User: The target is the putative polysaccharide deacetylase Cda1 from Schizosaccharomyces pombe.

Target sequence: MYETRDLTGNAGKPVDTNPWPNNSKIAVSFVVNYEEGGERSLLYEDEGFETFLTEAGLMPFPNRPVRERSIESCFEYGSRCGFWRILNLFKKHKVPFTCWAIGQAVEKNPVVVGAMEEAGCEVGSHSHRWINYEGVPPETEYEHIKKSVQAIQKASPSNSAPRSWYTGRASLNTRKLVCQVYKDLGLPQPFDSDEYNDDYPYWVADPLASKPGAEDDKGLLIVPYTLEVNDMKYAVAPGFCNSDDFYTYARDAFDVLYEEGLEGAPKMMTIGLHCRLTGRPGRFRGLQKLMEHITSKEGVWVATREQIAQAWSAKHPYKA

Starting nanobody: QVQLVESGGGMVQPGGSLRLSCAASGFTFSDYAMSWVRRAPGKGPEWVSYISSGGGETRYADSVKGRFTISRDNAKNTLYLQMNSLKPEDTALYYCARSDFTRYRSSSGFSRHFDYWGQGTQVTVSS

Backbone model:
């Protein structure tokens, strides 16, 4: 897998059948990353403290084998405050999001799963820990994937396993391991978001098939994610200085795709959020503005990733 | 109490087959990856094979790849090793070992941390 790259995709051609309901001109996936409690800490036998996507930015000194309570405190804001502020905004506008939930974060605060389900949101998996899985042994990665699915299902009042998958910092083995875990658990194959490379969902060969195109190749649906329209840019350079930067960028990306939809090429867009980042009041203003803009337009479908995957698959089924 | 009880060893001629079993009790078997480890006369322990807690991922030492098949039945709490095309070099005491791969330390590569072992079952391959 990954021996070649697909640089062609659709070669700029729009799909020939609009898969979005009500002839919508764009499908919008809001994604909320719930990571708080899965990050690196000596509490979890990690070698150091977390340094990525925090209020502290780049630390002025190298990572050390100690706890950094200021960083931990920044994460705790996400689970204590930011998550709930964001959830309440989506409830107000009566539109759903998909959550990338870290399994260990869910184990440490399971009430968030029920709250999201009650609000009509999808709870997907972000694997078990919030770490870089490149370099993690495949045996360990398998058990993390399985543990994350089980943690989310256990916390779910409906006993639902996640249907959508995103690792983020994945290994070359991740996609196959995810599919293998789901098969071993007797669960339907998940929709995979560990790509950043298209404005459409698309099919790849089932990684568990004997070979691509064989009778056992049921395909794997890719629902691309984004590092571009993502509030992580508050914490990484070059990035957003204030909430108007986030709002303006996300609005302009939405408007371009919406206009392409009006011209006959209806696509999807993802907006990535983090509880500890956009959940801060000053940044939250940008999300409020964006939500007002998007919900004011006709022909916009704000949906979960599962809903997008299902709508796409119905109109564009896999052909082995 | 965690218990791992191996069985199915014996004497066999080169080219023959044996099937080893390991009965597990005292823990939730389906939560743990399992391995076979062998100890040949005069040598230290050698990892033979691994299976994930769900059963879908397997790995083999180069010396046994293509000849041995690891499997598990989580409903019966049993681990298996099917050994085909046996060679005199396969003569060893074979142990069932439990692994906890969820306890990862990032400073190490692959680590075969076995926290519980069985008593072993003897396999002897000779003409």
């Amino acid at each position: 897998m990954y021996e070649t790259r697909d640089l062609t995709g659709n070669a700029g051609k729009p799909v020939d059948t609009n898969p979005w309901p009500n002839n919508s001109k764009i499908a919008v996936s809001f994604v909320v990353n719930y990571e708080e409690g899965g990050e690196r800490s000596l509490l979890y036998e990690d070698e150091g403290f977390e340094t990525f996507l925090t209020e502290a930015g780049l630390m002025p000194f190298p990572n050390r084998p100690v706890r950094e309570r200021s960083i931990e405190s920044c994460f705790e804001y996400g689970s204590r405050c930011g998550f709930w502020r964001i959830l309440n905004l989506f409830k107000k506008h009566k539109v759903p999001f998909t959550c990338w939930a870290i399994g260990q974060a869910v184990e440490k605060n399971p009430v968030v799963v029920g709250a999201m389900e009650e609000a009509g949101c999808e709870v997907g998996s972000h694997s078990h820990r919030w770490i870089n899985y490149e370099g993690v042994p495949p045996e360990t990665e398998y058990e993390h994937i399985k543990k994350s699915v089980q943690a989310i299902q256990k916390a779910s009042p409906s006993n639902s396993a996640p249907r959508s998958w995103y690792t983020g910092r994945a290994s070359l083995n991740t996609r196959k391991l995810v599919c293998q875990v789901y098969k071993d658990l007797g669960l339907p194959q998940p929709f995979d978001s560990d790509e950043y490379n298209d404005d459409y969902p698309y099919w790849v060969a089932d990684p568990l098939a004997s070979k691509p195109g064989a009778e056992d190749d049921k395909g794997l649906l890719i629902v691309p994610y984004t590092l571009e329209v993502n509030d992580m840019k508050y914490a990484v350079a070059p990035g957003f200085c204030n909430s108007d930067d986030f709002y303006t960028y996300a609005r302009d990306a939405f408007d371009v795709l919406y206009e392409e939809g009006l011209e006959g090429a209806p696509k999807m867009m993802t907006i990535g959020l983090h509880c500890r980042l956009t959940g801060r009041p000053g940044r939250f203003r940008g999300l409020q503005k964006l939500m007002e803009h998007i919900t004011s337009k006709e022909g916009v479908w704000v949906a979960t990733r599962e809903q997008i995957a299902q709508a796409w698959s119905a109109k564009h089924p896999y052909k082995a | 109490q965690v218990q791992l009880v191996e069985s199915g060893g014996g004497m066999v001629q080169p080219g023959g087959s044996l099937r080893l079993s390991c009965a597990a009790s005292g823990f939730t078997f389906s939560d743990y990856a399992m391995s076979w480890v062998r100890r040949a006369p005069g040598k230290g322990p050698e990892w033979v094979s691994y299976i994930s807690s769900g059963g879908g991922e397997t790995r083999y030492a180069d010396s046994v790849k293509g000849r041995f098949t690891i499997s598990r039945d989580n409903a019966k709490n049993t681990l298996y090793l099917q050994m085909n095309s046996l060679k005199p070099e396969d003569t060893a005491l074979y142990y069932c070992a439990r692994s906890d791969f969820t306890r990862y330390r990032s400073s190490s590569g692959f680590s075969r941390h076995f926290d519980y072992w069985g008593q072993g079952t003897q396999v002897t391959v000779s003409s």

All structures and binding effects discussed here are computed predictions, not measurements. What does R59→L in the binder's CDR2 do?

Model: Predicted binding is greatly reduced. Binder R59 lies against target E139 and forms a salt bridge with it, whereas the leucine variant has no reliable placement. Leucine may be a poor neighbour for that carboxylate, though this does not show that the bridge itself is essential. The starting design remains the current lead.

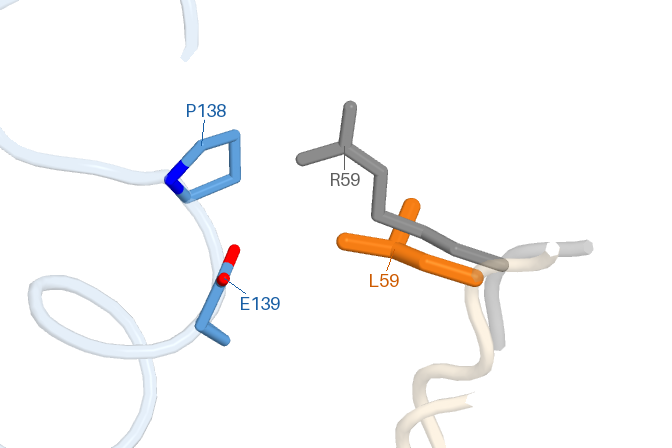
R59→L beside target P138 and E139, with the old side chain gray, the new one orange and target residues blue. The close-ups each come from a single predicted structure, whose polar contacts are dashed; a bond that most other predictions lack is treated as absent in the text.

User: What about Y50→R + E57→Y, both in CDR2?

Model: The pair is predicted to be very harmful and is dropped. In the current lead, Y50 rests on target E139, and binder E57 lies across target Y142, L177 and Q180. The variant's position is too uncertain to reveal new contacts, and neither replacement can be blamed alone.

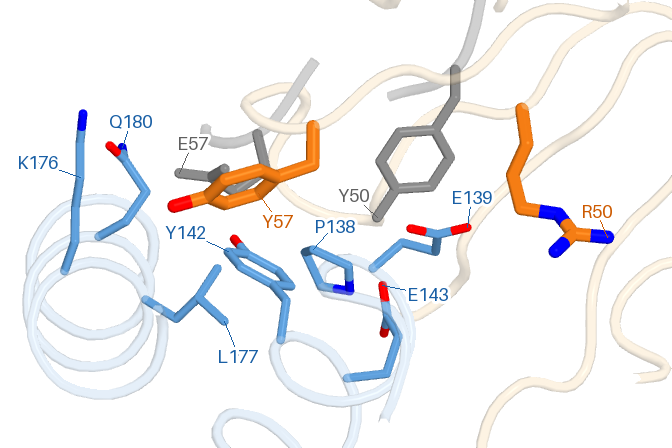
Y50→R + E57→Y among target P138, E139, Y142, E143, K176, L177 and Q180.

User: How does R103→K + S107→T in CDR3 fare?

Model: Computed binding goes up, making this the current lead. Binder R103 has no stable contact, while K103 just reaches target E45, a suitable partner for a positive charge. Binder S107 hydrogen-bonds to target E47 through backbone and side chain, but T107 here only grazes target G135. Binder Y104 also loses its packing against target V136. These contacts do not explain the gain, which belongs to the pair.

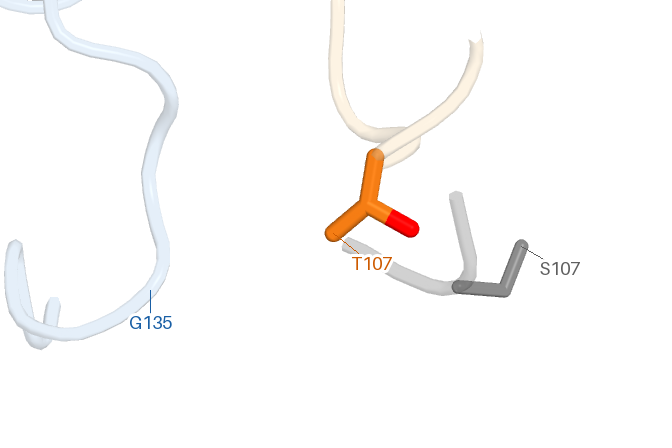
S107→T near target G135, with the old binder overlaid on the new pose.

User: And S53→Y in CDR2 + F110→T in CDR3?

Model: The modelled interface deteriorates sharply, so neither is kept. Binder S53 hydrogen-bonds to target E143 and K146, and binder F110 sits against target E139. No dependable binding mode emerges for the variant. Tyrosine may be too large for serine's polar niche, but this trial does not isolate that effect.

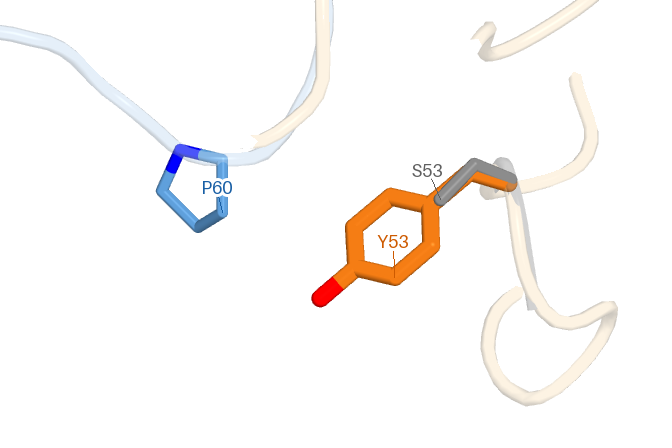
S53→Y near target P60, with the old binder superimposed on the new pose.

User: What happens with Y104→R in CDR3?

Model: It is predicted to bind far worse, and the current lead stands. There, Y104 leans on target P137, while with arginine the binder cannot be placed with confidence. Aromatic rings pack well on proline, and a flexible, charged side chain is probably a poor substitute.

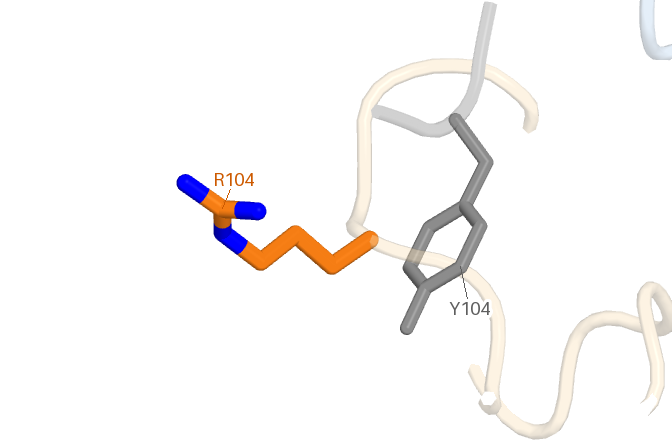
Y104→R, with the old binder overlaid on the new pose and no target residue near enough to draw.

User: What does T102→V + T107→S in CDR3 give?

Model: Computed binding goes down steeply, so both threonines stay. The backbone of binder T102 hydrogen-bonds to target H144, and binder T107 brushes target G135. The variant has no trustworthy arrangement to compare. Valine swaps a hydroxyl for a methyl and might disturb the loop, but the return to serine could also contribute.

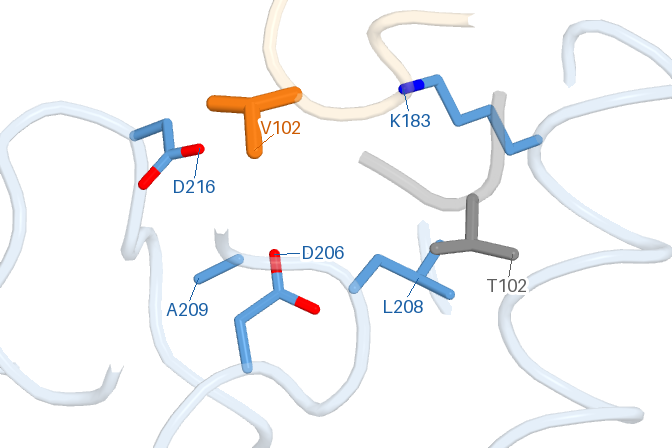
T102→V with target K183, D206, L208, A209 and D216, the old binder laid over the new pose.

User: How about E57→W in CDR2 + S106→G in CDR3?

Model: The modelled interface improves, and both replacements join the current lead. Binder E57 contacts target Y142, L177 and Q180, while W57 covers target P138, Y142, K176 and L177. A broad indole plausibly suits these rings and aliphatic chains better than a carboxylate does. Binder S106 only skims target P137, and G106 has no persistent contact. Tryptophan is the more obvious explanation, though glycine's flexibility may matter too.

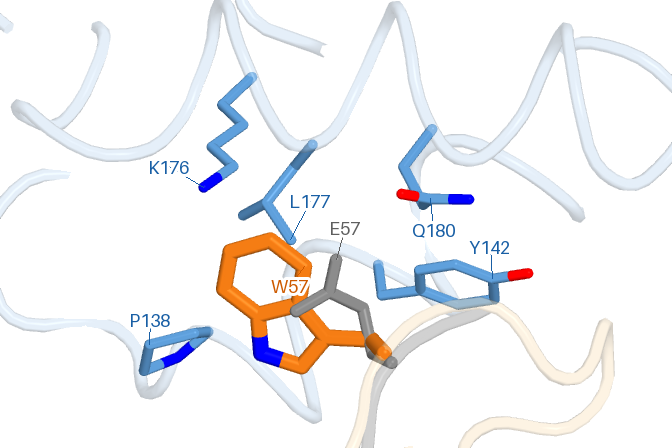
E57→W with target P138, Y142, K176, L177 and Q180.

User: What is the effect of T102→Y in CDR3?

Model: This is predicted to be strongly harmful and is not carried forward. Binder T102 makes its backbone hydrogen bond to target H144 and nestles against target K147, but the tyrosine variant finds no convincing fit. Since the valine-containing variant also fares badly, the position may favor a side chain that is both small and polar.

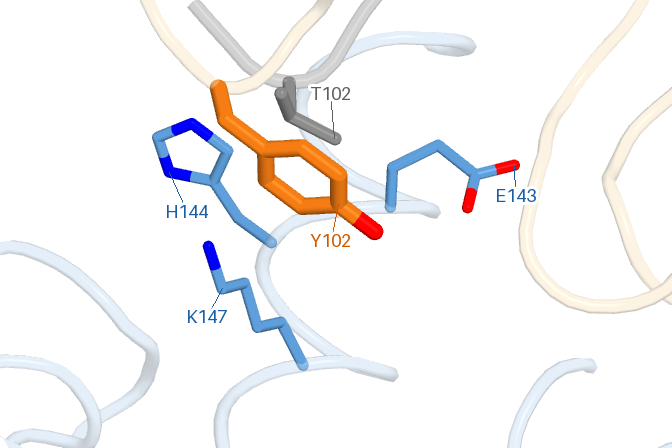
T102→Y beside target E143, H144 and K147.

User: And R112→W, further along CDR3?

Model: Predicted binding is essentially unchanged, so the current lead keeps R112. That arginine has no lasting target contact, and tryptophan only grazes target E139. Elsewhere, binder Y104 gains packing against target D46, while binder K103 loses the salt bridge it makes with target E45 in the current lead. These shifts may offset each other.

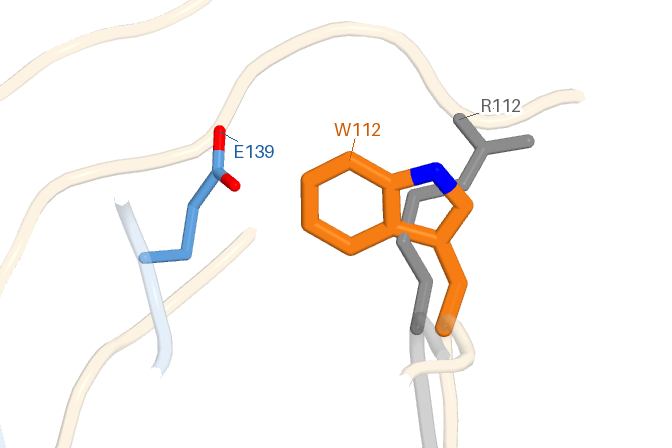
R112→W next to target E139.

User: What does F110→S in CDR3 do?

Model: It is predicted to be harmless, but brings no clear gain and is not adopted. Binder F110 rests against target E139, a contact serine does not maintain. Binder Y104 picks up packing on target T140, while binder T102 loses it on target K147. The salt bridges from binder R59 and K103 to target E139 and E45, respectively, also disappear. Both the phenyl ring and those bridges therefore seem dispensable here.

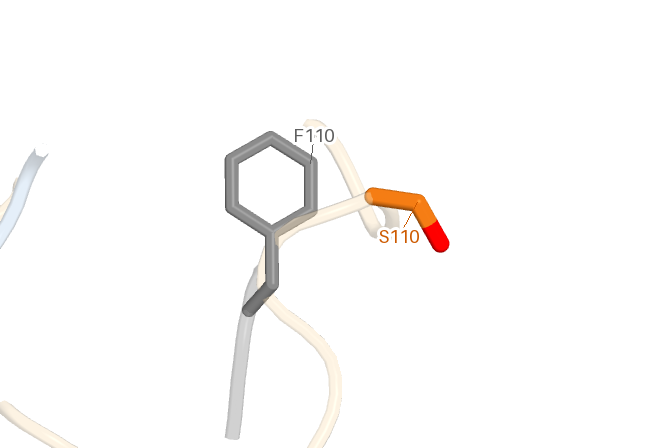
F110→S, with the old binder superimposed on the new pose and no target residue within drawing range.

User: How does G54→R + W57→E in CDR2 compare?

Model: It is predicted to bind much worse, leaving the current lead in place. Binder G54 makes a backbone hydrogen bond to target Y142, and binder W57 covers the patch around that same tyrosine. The variant's contacts cannot be reliably assigned. Glutamate gives up the broad ring, but earlier leads dock with E57, so crowding by arginine may add to the loss.

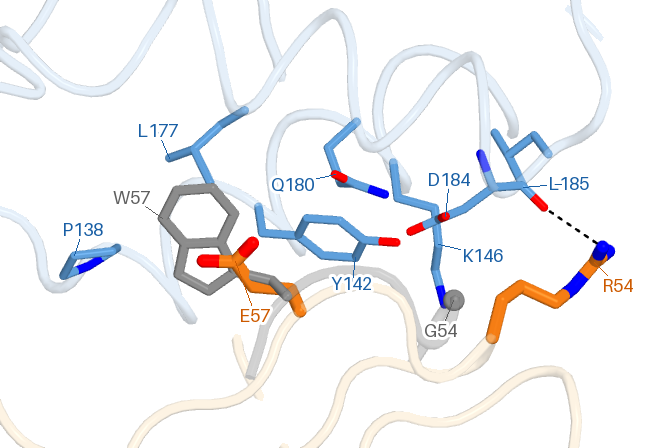
G54→R + W57→E among target P138, Y142, K146, L177, Q180, D184 and L185.

User: What about R112→Y in CDR3?

Model: This replacement is predicted to be helpful and enters the current lead. Unlike R112, binder Y112 both packs against target E139 and hydrogen-bonds to it, while binder R59 loses its salt bridge to that glutamate. Tryptophan gives no such gain, which suggests that tyrosine's shape and hydroxyl matter more than aromatic character alone.

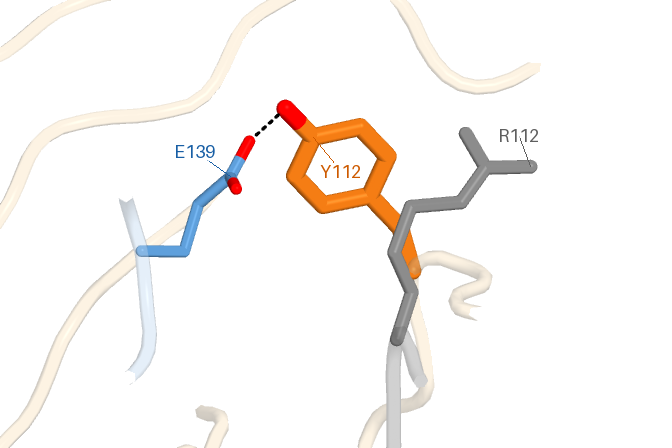
R112→Y next to target E139.

User: What comes of S53→R in CDR2 + T107→R in CDR3?

Model: Predicted binding is severely reduced, and both are discarded. In the current lead, S53 hydrogen-bonds to target E143 and K146, while binder T107 now packs against target E47 and bonds to it through backbone and side chain. With the arginines, no credible docking emerges. Despite the acidic partners nearby, long side chains probably cannot reproduce these close hydroxyl contacts, though their separate effects are unknown.

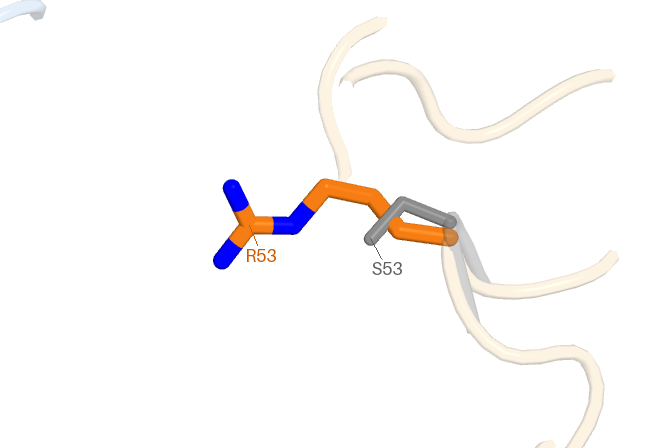
S53→R, with the old binder overlaid on the new pose and no target residue close enough to show.

User: And Y50→H + S53→R in CDR2?

Model: Computed binding goes down by a wide margin, so the current lead is retained. Binder Y50 lies against target E139, and binder S53 bonds to target E143 and K146, whereas the variant's placement is unresolved. Every trial that enlarges position 53 fares badly, pointing to limited room, but each includes a second replacement.

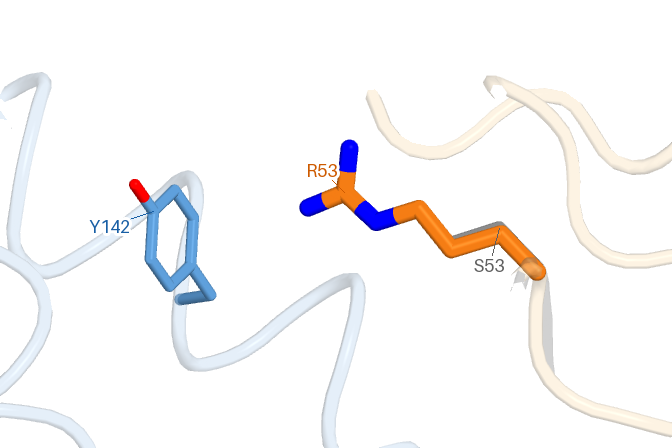
S53→R near target Y142, with the old binder laid over the new pose.

User: Which design is best overall?

Model: The one carrying E57→W + R103→K + S106→G + S107→T + R112→Y. It is predicted to bind far better than the start, and its interface is modelled with confidence.

Final sequence: QVQLVESGGGMVQPGGSLRLSCAASGFTFSDYAMSWVRRAPGKGPEWVSYISSGGGWTRYADSVKGRFTISRDNAKNTLYLQMNSLKPEDTALYYCARSDFTKYRGTSGFSYHFDYWGQGTQVTVSS

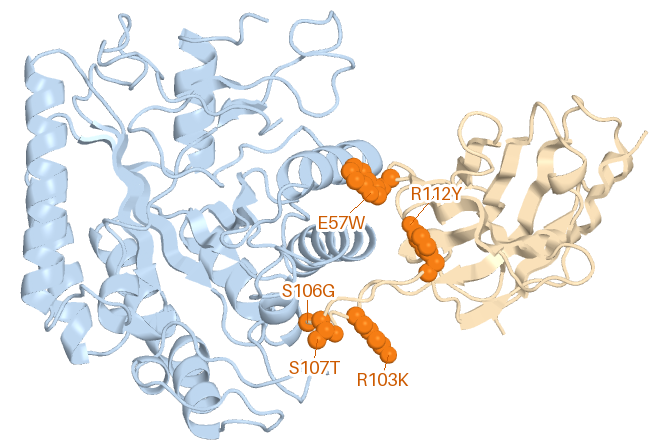
The whole final complex, with the target pale blue, the binder pale orange and side chains that differ from the start as orange spheres.

User: What does this target want from a binder?

Model: The predictions favor small CDR2 residues against the target helix bearing Y142, E143 and K146, with a hydroxyl at binder position 53 and glycine at 54. Backbone bonds from binder S30 to target K146 and binder G56 to target D184 flank them. At binder position 57, tryptophan appears to suit the patch of target P138, Y142, K176, L177 and Q180.

Target E139 is surrounded by binder aromatics Y50, F101, F110 and Y112. The hydrogen-bonding Y112 is the only gain traced to a single replacement, while F110 seems optional. Elsewhere in CDR3, the predictions favor a small polar T102 by target H144 and K147, and an aromatic Y104 by target I131 and V136. Binder K103 and T107, favored as a pair, meet the target's acidic E45 and E47.

They argue against leucine at binder position 59, tyrosine at 102 and arginine at 104. On the weaker evidence of paired replacements, they also discourage bulky side chains at 53, 54 and 107, and replacing Y50 with arginine or histidine.